Side-chain swaps in a nanobody against a SUF system FeS assembly protein

This site on the FeS assembly SUF system protein from Bacteroidota mixes acidic side chains with hydrophobic patches and an exposed strand edge. Carboxylates and backbone groups are costly to take out of water unless they find new partners, so a binder has to cover the nonpolar surface while satisfying the polar groups beside it. All structures and binding effects described here came from computation, and none was measured.

Target sequence: MDENNPNQNTNTVSENYPVTEDRVIDAIRMVYDPELPVNVYDLGLIYEINITPPDEVHIVMTLTTPNCPSALTLPGEVETMVCSLPEVGKCTLEVTFDPPYTMDMMTDAAKLEMGLMY

Starting nanobody sequence: QVQLVESGGGSVQAGGSLRLSCAASGSLPSNAAMGWFRQAPGKEREGVAALSRVLGRTYYADSVKGRFTVSLDNAKNTVYLQMNSLKPEDTALYYCAASSTPSVSWKGLSSYAYWGQGTQVTVSA

Modelled complex:
Amino acid sequence: MDENNPNQNTNTVSENYPVTEDRVIDAIRMVYDPELPVNVYDLGLIYEINITPPDEVHIVMTLTTPNCPSALTLPGEVETMVCSLPEVGKCTLEVTFDPPYTMDMMTDAAKLEMGLMY
Amino acid sequence: QVQLVESGGGSVQAGGSLRLSCAASGSLPSNAAMGWFRQAPGKEREGVAALSRVLGRTYYADSVKGRFTVSLDNAKNTVYLQMNSLKPEDTALYYCAASSTPSVSWKGLSSYAYWGQGTQVTVSA
């Protein structure tokens, strides 16, 4: 319950701790494909997380297909979630289909969740 | 189960070269990122080199850039680290690691689900 914190103090946090891979991955895991019960990280949609000190993050990602409904929303959701981390000062995101996504890119746990394990 | 087995470590004089190998056994995903990390006594494990299989990109710590080369033999599921112009500060236990997703997360440990037991590299002055 946030009753006595009416403003965000955004000017002090980014100076005090570095961006870490764990924090970026945790942020990405909060984003789900709208059609699948799997977050975009465990789905295998993230090809690269590049952290450049002190506070720059670049993400390379793909989509399950170029023409799916999620193509309009997922990249923006990932970028927003990562760029909103207080320790992140600069955040960029690239979408690529080279190589194209394949379902074998998801984690084994995600494959089990989807019923795709053979 | 996926297992990573490092080999090729040893002792060498400064300026020498070593080539480390990391053979994957079991069902490692063909799109897994792979990397080399090292840990000297009393220090935190640090990234040395990484390779994104999906992007075909390689990554190096500044301290080894130009001296170390990571490469992959896809047919053998084996990643290599060629270490040239070795320095005493390169002395460490070297670990091979592989991710469970295609994502390479340079310098971070969190994306790497599989780790080898390590191979010792000792560089004497």

Residues are numbered sequentially along each chain, not by an antibody scheme. In the starting model, the nanobody's CDR2 loop lay against target Tyr47 and Glu48. Its CDR3 loop paired with the target backbone from Ile46 to Ile49 and reached a helix carrying target Glu21 and Asp22. Each variant was made from the best design so far and compared with it.

1. Swapping threonine 101 to proline in CDR3 gave a variant that ranked far worse. The threonine had only grazed target Tyr41, Met105 and Thr107, yet with proline the nanobody could not be placed reliably. Proline restricts the backbone and lacks an amide hydrogen, so it may have disturbed the shape of the loop.

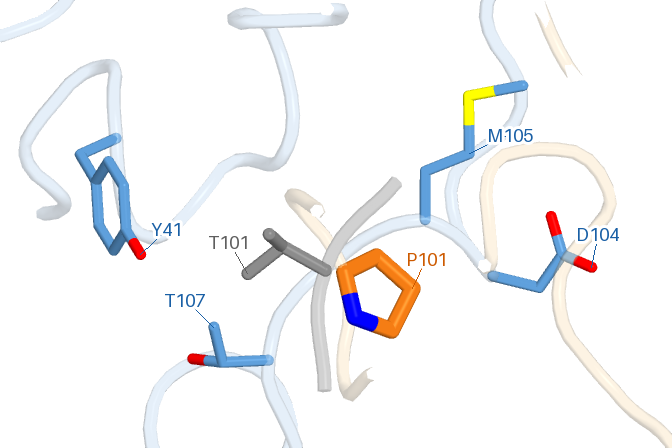
Threonine 101 to proline near target Tyr41, Asp104, Met105 and Thr107, with the old side chain gray, the new one orange and target residues blue. Each close-up shows one of several predicted models, with close polar atoms joined by dashes; only those that persist from model to model count as bonds in the text.

2. The swap of serine 100 to glutamate in CDR3 was predicted to be beneficial and was carried forward. Serine had scarcely reached target Met105, Met106 and Thr107. Glutamate rested against target Thr107 and hydrogen-bonded to the backbone of Asp108, while binder Thr101 settled onto target Gly44. The longer reach apparently outweighed the cost of bringing a negative charge near that aspartate.

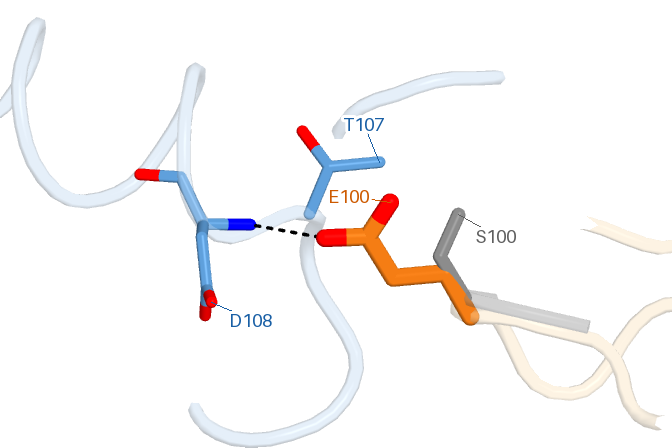
Serine 100 to glutamate, with target Thr107 and Asp108.

3. With leucine 55 changed to isoleucine in CDR2, the design ranked far worse. Leucine had lain against target Tyr47, Glu48 and Val60, whereas isoleucine met Tyr47 and Pro99 in a shifted pose. New contacts formed elsewhere, but binder Val54 left target Tyr47 and Pro99, and binder Glu100 left target Thr107. Since these side chains are isomers, the likely problem was shape: isoleucine branches closer to the backbone.

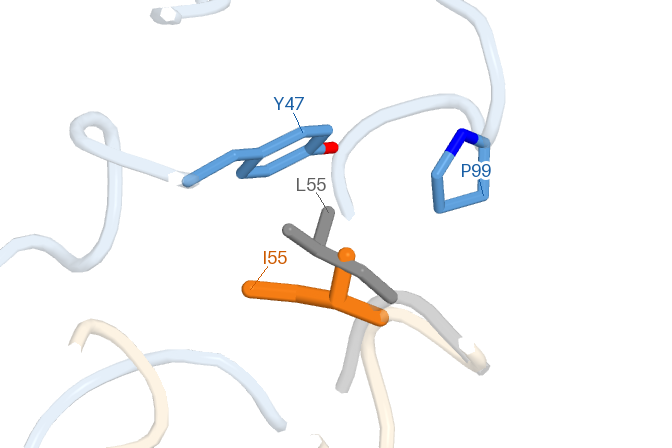
Leucine 55 to isoleucine, with the binders overlaid beside target Tyr47 and Pro99.

4. Changing proline 102 to serine in CDR3 was predicted to be strongly deleterious. The ring had nestled against target Gly44, Tyr47 and Met105, which serine only brushed. Binder Glu100 also lost its hold on target Thr107 and Asp108, as did binder Thr101 on target Gly44. Proline probably supplied both a nonpolar surface and a bend that positioned its neighbors.

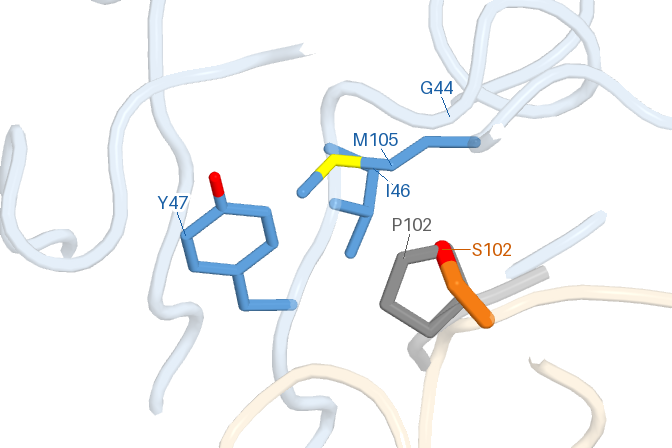
Proline 102 to serine among target Gly44, Ile46, Tyr47 and Met105.

5. The variant with serine 110 changed to glutamate in CDR3 ranked about the same and was not kept. Both residues lay against target Glu21 and made a backbone hydrogen bond to it. Serine's hydrogen bond to target Asp22 gave way to packing, with like charges close together. The added contact may have offset the poorer electrostatics.

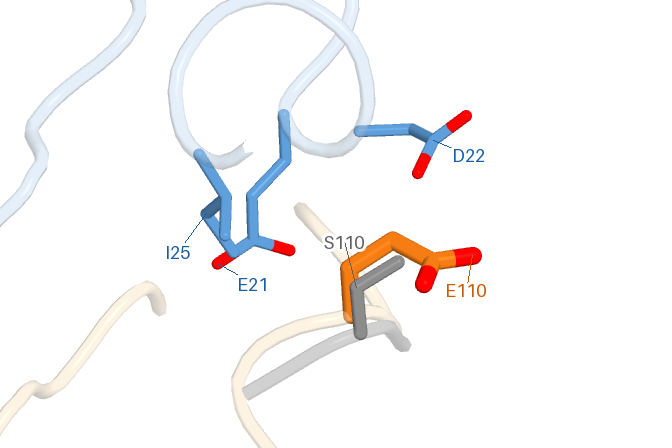
Serine 110 to glutamate beside target Glu21, Asp22 and Ile25.

6. Glycine 108 to phenylalanine, in CDR3, ranked far worse. The glycine backbone had hydrogen-bonded to target Glu21, and the variant yielded no trustworthy binding arrangement. There may have been no room for a ring, or the loop may have needed backbone angles that only glycine adopts easily.

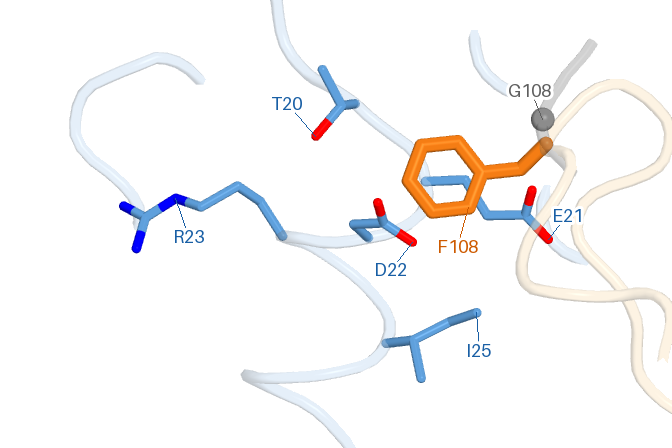
Glycine 108 to phenylalanine, with the binders overlaid beside target Thr20, Glu21, Asp22, Arg23 and Ile25.

7. Swapping threonine 101 to alanine was predicted to be strongly deleterious. Threonine had rested on target Gly44, while alanine made only glancing contact with Tyr41, Met105 and Thr107. Further along CDR3, Pro102 lost target Tyr47, and binder Val104 lost both its backbone bond to target Tyr47 and its packing against Glu48. Such spreading losses suggest that threonine helped to organize the loop.

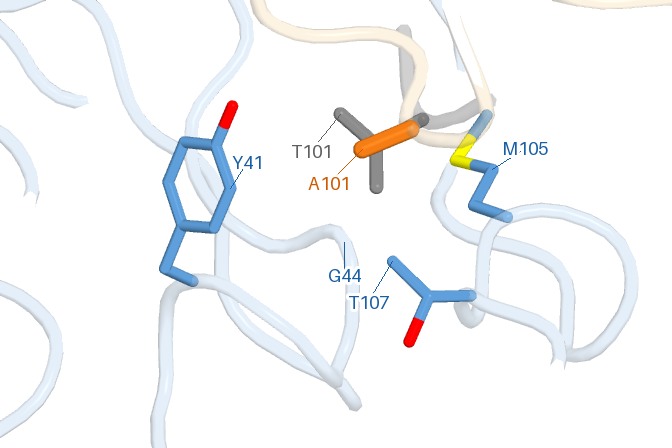
Threonine 101 to alanine near target Tyr41, Gly44, Met105 and Thr107.

8. Threonine 101 to proline, now tried beside binder Glu100, ranked far worse than the best design so far. Proline gave up target Gly44 and merely skimmed Thr107. Binder Glu100 lost its contacts with target Thr107 and Asp108, and binder Pro102 came away from target Tyr47. A new salt bridge from binder Arg57 to target Glu94 did not compensate. As with alanine, the loop seemed to depend on threonine for its fit.

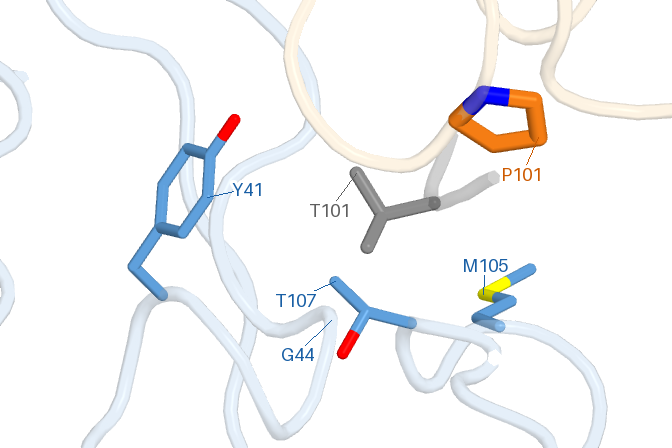
Threonine 101 to proline near target Tyr41, Gly44, Met105 and Thr107.

9. When proline 102 was changed to alanine, the variant ranked far worse. Packing against target Gly44, Tyr47 and Met105 dwindled to faint contact with Ile46 and Tyr47. Binder Thr101 left target Gly44, and binder Ser103 lost target Tyr41 and its backbone bond to Ile46. Nonpolar alanine fared poorly just as serine had, which points to the missing ring as the common cause.

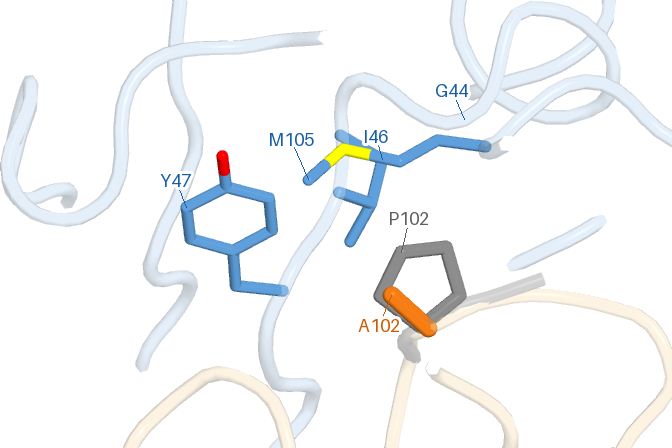
Proline 102 to alanine among target Gly44, Ile46, Tyr47 and Met105.

10. The CDR2 swap of arginine 57 to glutamate was predicted to be severely deleterious. Arginine had formed a salt bridge with target Glu48, and after the swap no dependable pose emerged. The simplest reading is that reversing the charge turned attraction into repulsion, on a surface that also carries target Glu94.

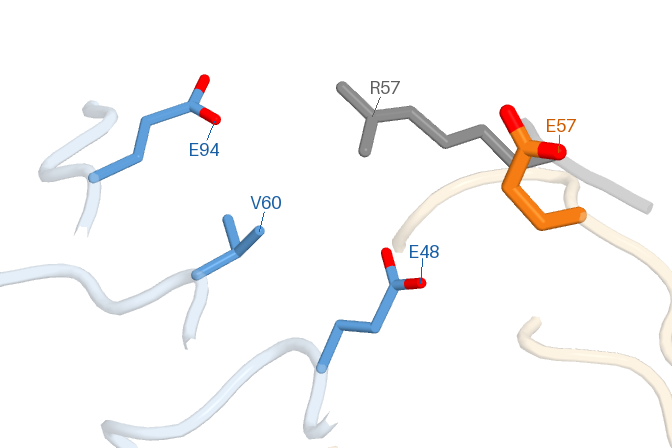
Arginine 57 to glutamate, with target Glu48, Val60 and Glu94.

11. Changing tyrosine 59 to tryptophan in CDR2 left the design ranking far worse. Tryptophan still lay against target Glu48 but lacked tyrosine's hydrogen bond to it. Despite some gains elsewhere, binder Val54 lost target Tyr47 and Pro99, and binder Leu55 lost target Glu48. The missing hydroxyl, the bulkier ring or both could have been responsible.

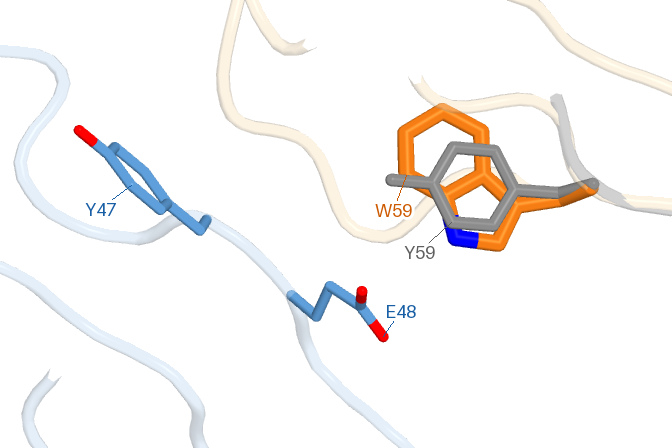
Tyrosine 59 to tryptophan, with the binders overlaid beside target Tyr47 and Glu48.

12. Serine 111 to alanine, in CDR3, was predicted to be neutral, and serine stayed. It had hydrogen-bonded to target Glu21 through both backbone and side chain, whereas alanine only grazed target Ile25 and Tyr41. Those bonds apparently added little, perhaps because the glutamate had other partners in the loop and water competes well for exposed polar groups.

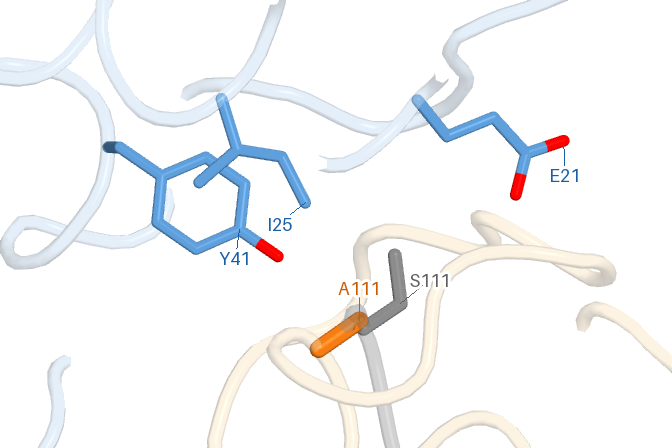
Serine 111 to alanine beside target Glu21, Ile25 and Tyr41.

13. The variant carrying glycine 108 to leucine ranked far worse. Where the glycine backbone had bonded to target Glu21, leucine left the whole placement of the nanobody uncertain. Aliphatic and aromatic side chains had now behaved alike, consistent with either crowding or backbone strain. Both were large, so they could not separate these explanations.

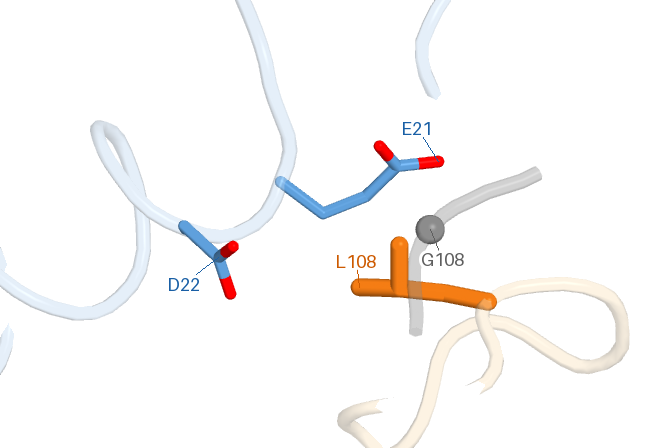
Glycine 108 to leucine, with target Glu21 and Asp22.

14. Swapping serine 111 to threonine ranked better, and this variant became the best design so far. Serine's hydrogen bonds to target Glu21 were replaced by light contact with Glu21, Ile25, Tyr41 and Ile49. Packing was also lost between binder Leu55 and target Glu48, and between binder Ser105 and target Glu21. The extra methyl group may have suited the nearby nonpolar residues, but the contacts do not explain the gain.

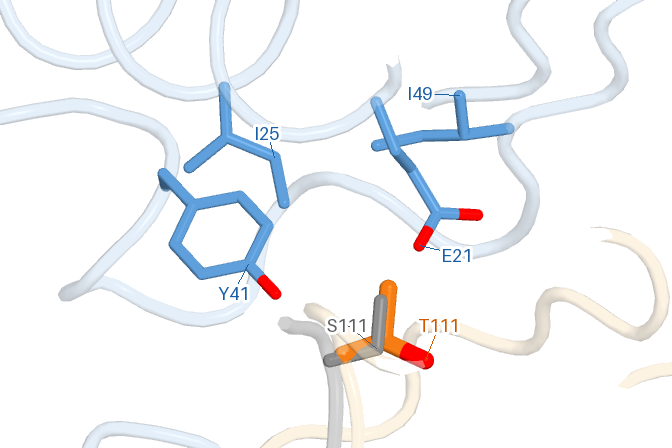
Serine 111 to threonine among target Glu21, Ile25, Tyr41 and Ile49.

15. The change of serine 103 to valine in CDR3 was predicted to be beneficial and was retained. Serine had touched target Tyr41 and shared a backbone hydrogen bond with Ile46. That bond was no longer seen, but valine fitted against target Tyr41, Ile46, Tyr47, Glu48 and Ile49. Binder Thr111 also gained packing and a backbone hydrogen bond with target Glu21. Valine is nonpolar and favors an extended backbone, both plausible advantages beside this largely hydrophobic strand edge.

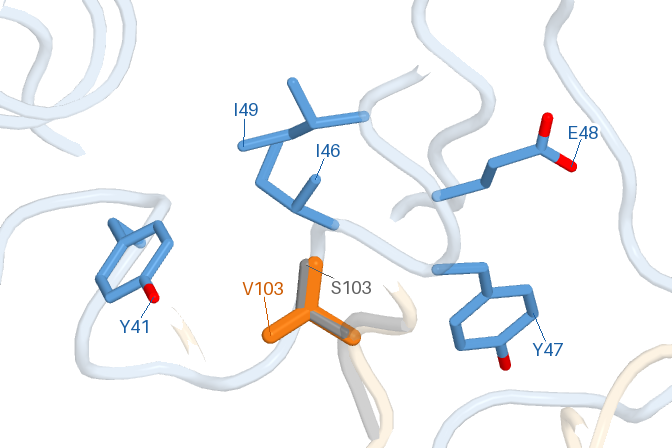
Serine 103 to valine, with target Tyr41, Ile46, Tyr47, Glu48 and Ile49.

16. With leucine 55 changed to alanine, the nanobody ranked far worse. Leucine had covered target Tyr47 and Val60, while alanine kept no lasting contact with the target. Binder Thr111 also lost its backbone bond to target Glu21. Together with the isoleucine result, this suggests that the patch called for both the reach and the shape of leucine.

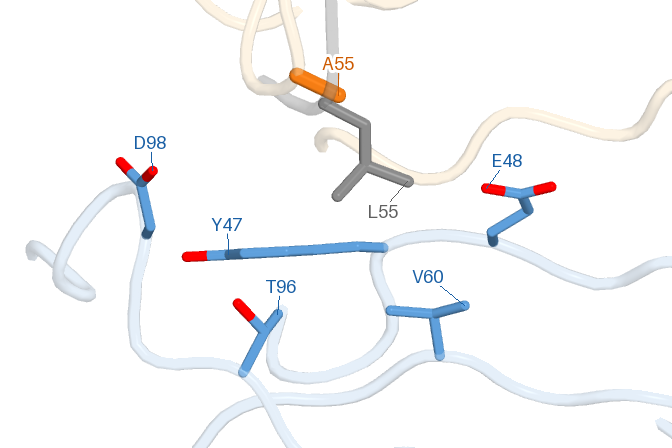
Leucine 55 to alanine near target Tyr47, Glu48, Val60, Thr96 and Asp98.

17. Leucine 109 to lysine, in CDR3, left the ranking essentially unchanged and was not adopted. Either residue bonded to target Glu21 through its backbone, although binder Thr111 lost its own backbone bond to that glutamate. Lysine formed no salt bridge despite the nearby acids. A position that engages through its main chain may care little about its side chain.

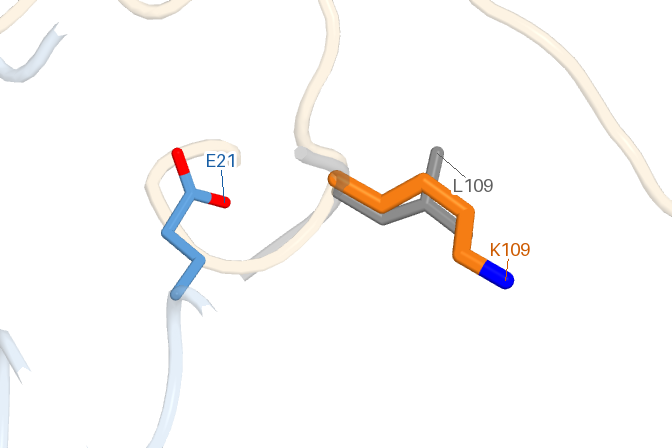
Leucine 109 to lysine beside target Glu21.

The best design overall combined serine 100 to glutamate, serine 111 to threonine and serine 103 to valine. It ranked far better than the starting nanobody, and its interface was predicted with confidence.

Final nanobody sequence: QVQLVESGGGSVQAGGSLRLSCAASGSLPSNAAMGWFRQAPGKEREGVAALSRVLGRTYYADSVKGRFTVSLDNAKNTVYLQMNSLKPEDTALYYCAASETPVVSWKGLSTYAYWGQGTQVTVSA

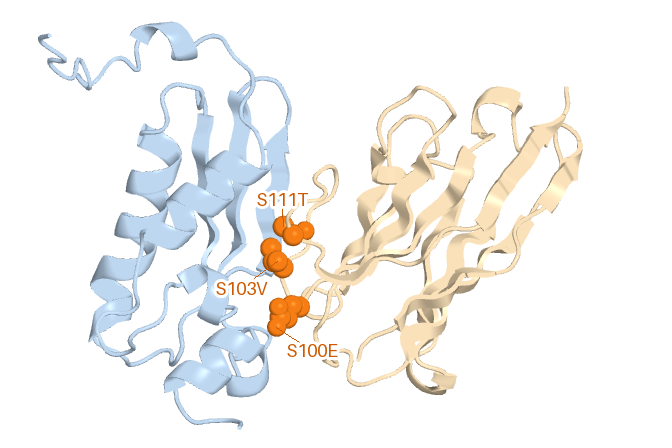
The whole final complex, with the target pale blue, the binder pale orange and the side chains that differ from the start as orange spheres.

For this target, the predictions favor a CDR3 that runs along the exposed strand, with the backbone of binder Val104 paired to target Tyr47 and Ile49, and a valine at binder position 103 covering the adjacent nonpolar surface. They favor keeping binder Thr101, Pro102 and Gly108, which probably shape the loop. At binder position 100, glutamate is preferred to serine and reaches target Thr107 and the Asp108 backbone.

In CDR2, the predictions favor leucine at position 55 against target Tyr47 and Val60, along with a positive arginine at 57 and a hydrogen-bonding tyrosine at 59 to meet target Glu48. Binder positions 109 to 111, which offer backbone hydrogen bonds to target Glu21, appear more tolerant, with threonine the best of the residues tried at 111. The binder swaps predicted to hurt, and so to avoid, are bulky residues at 108, proline or alanine at 101, loss of the ring at 102, a shorter or differently branched side chain at 55, a negative charge at 57 and tryptophan at 59.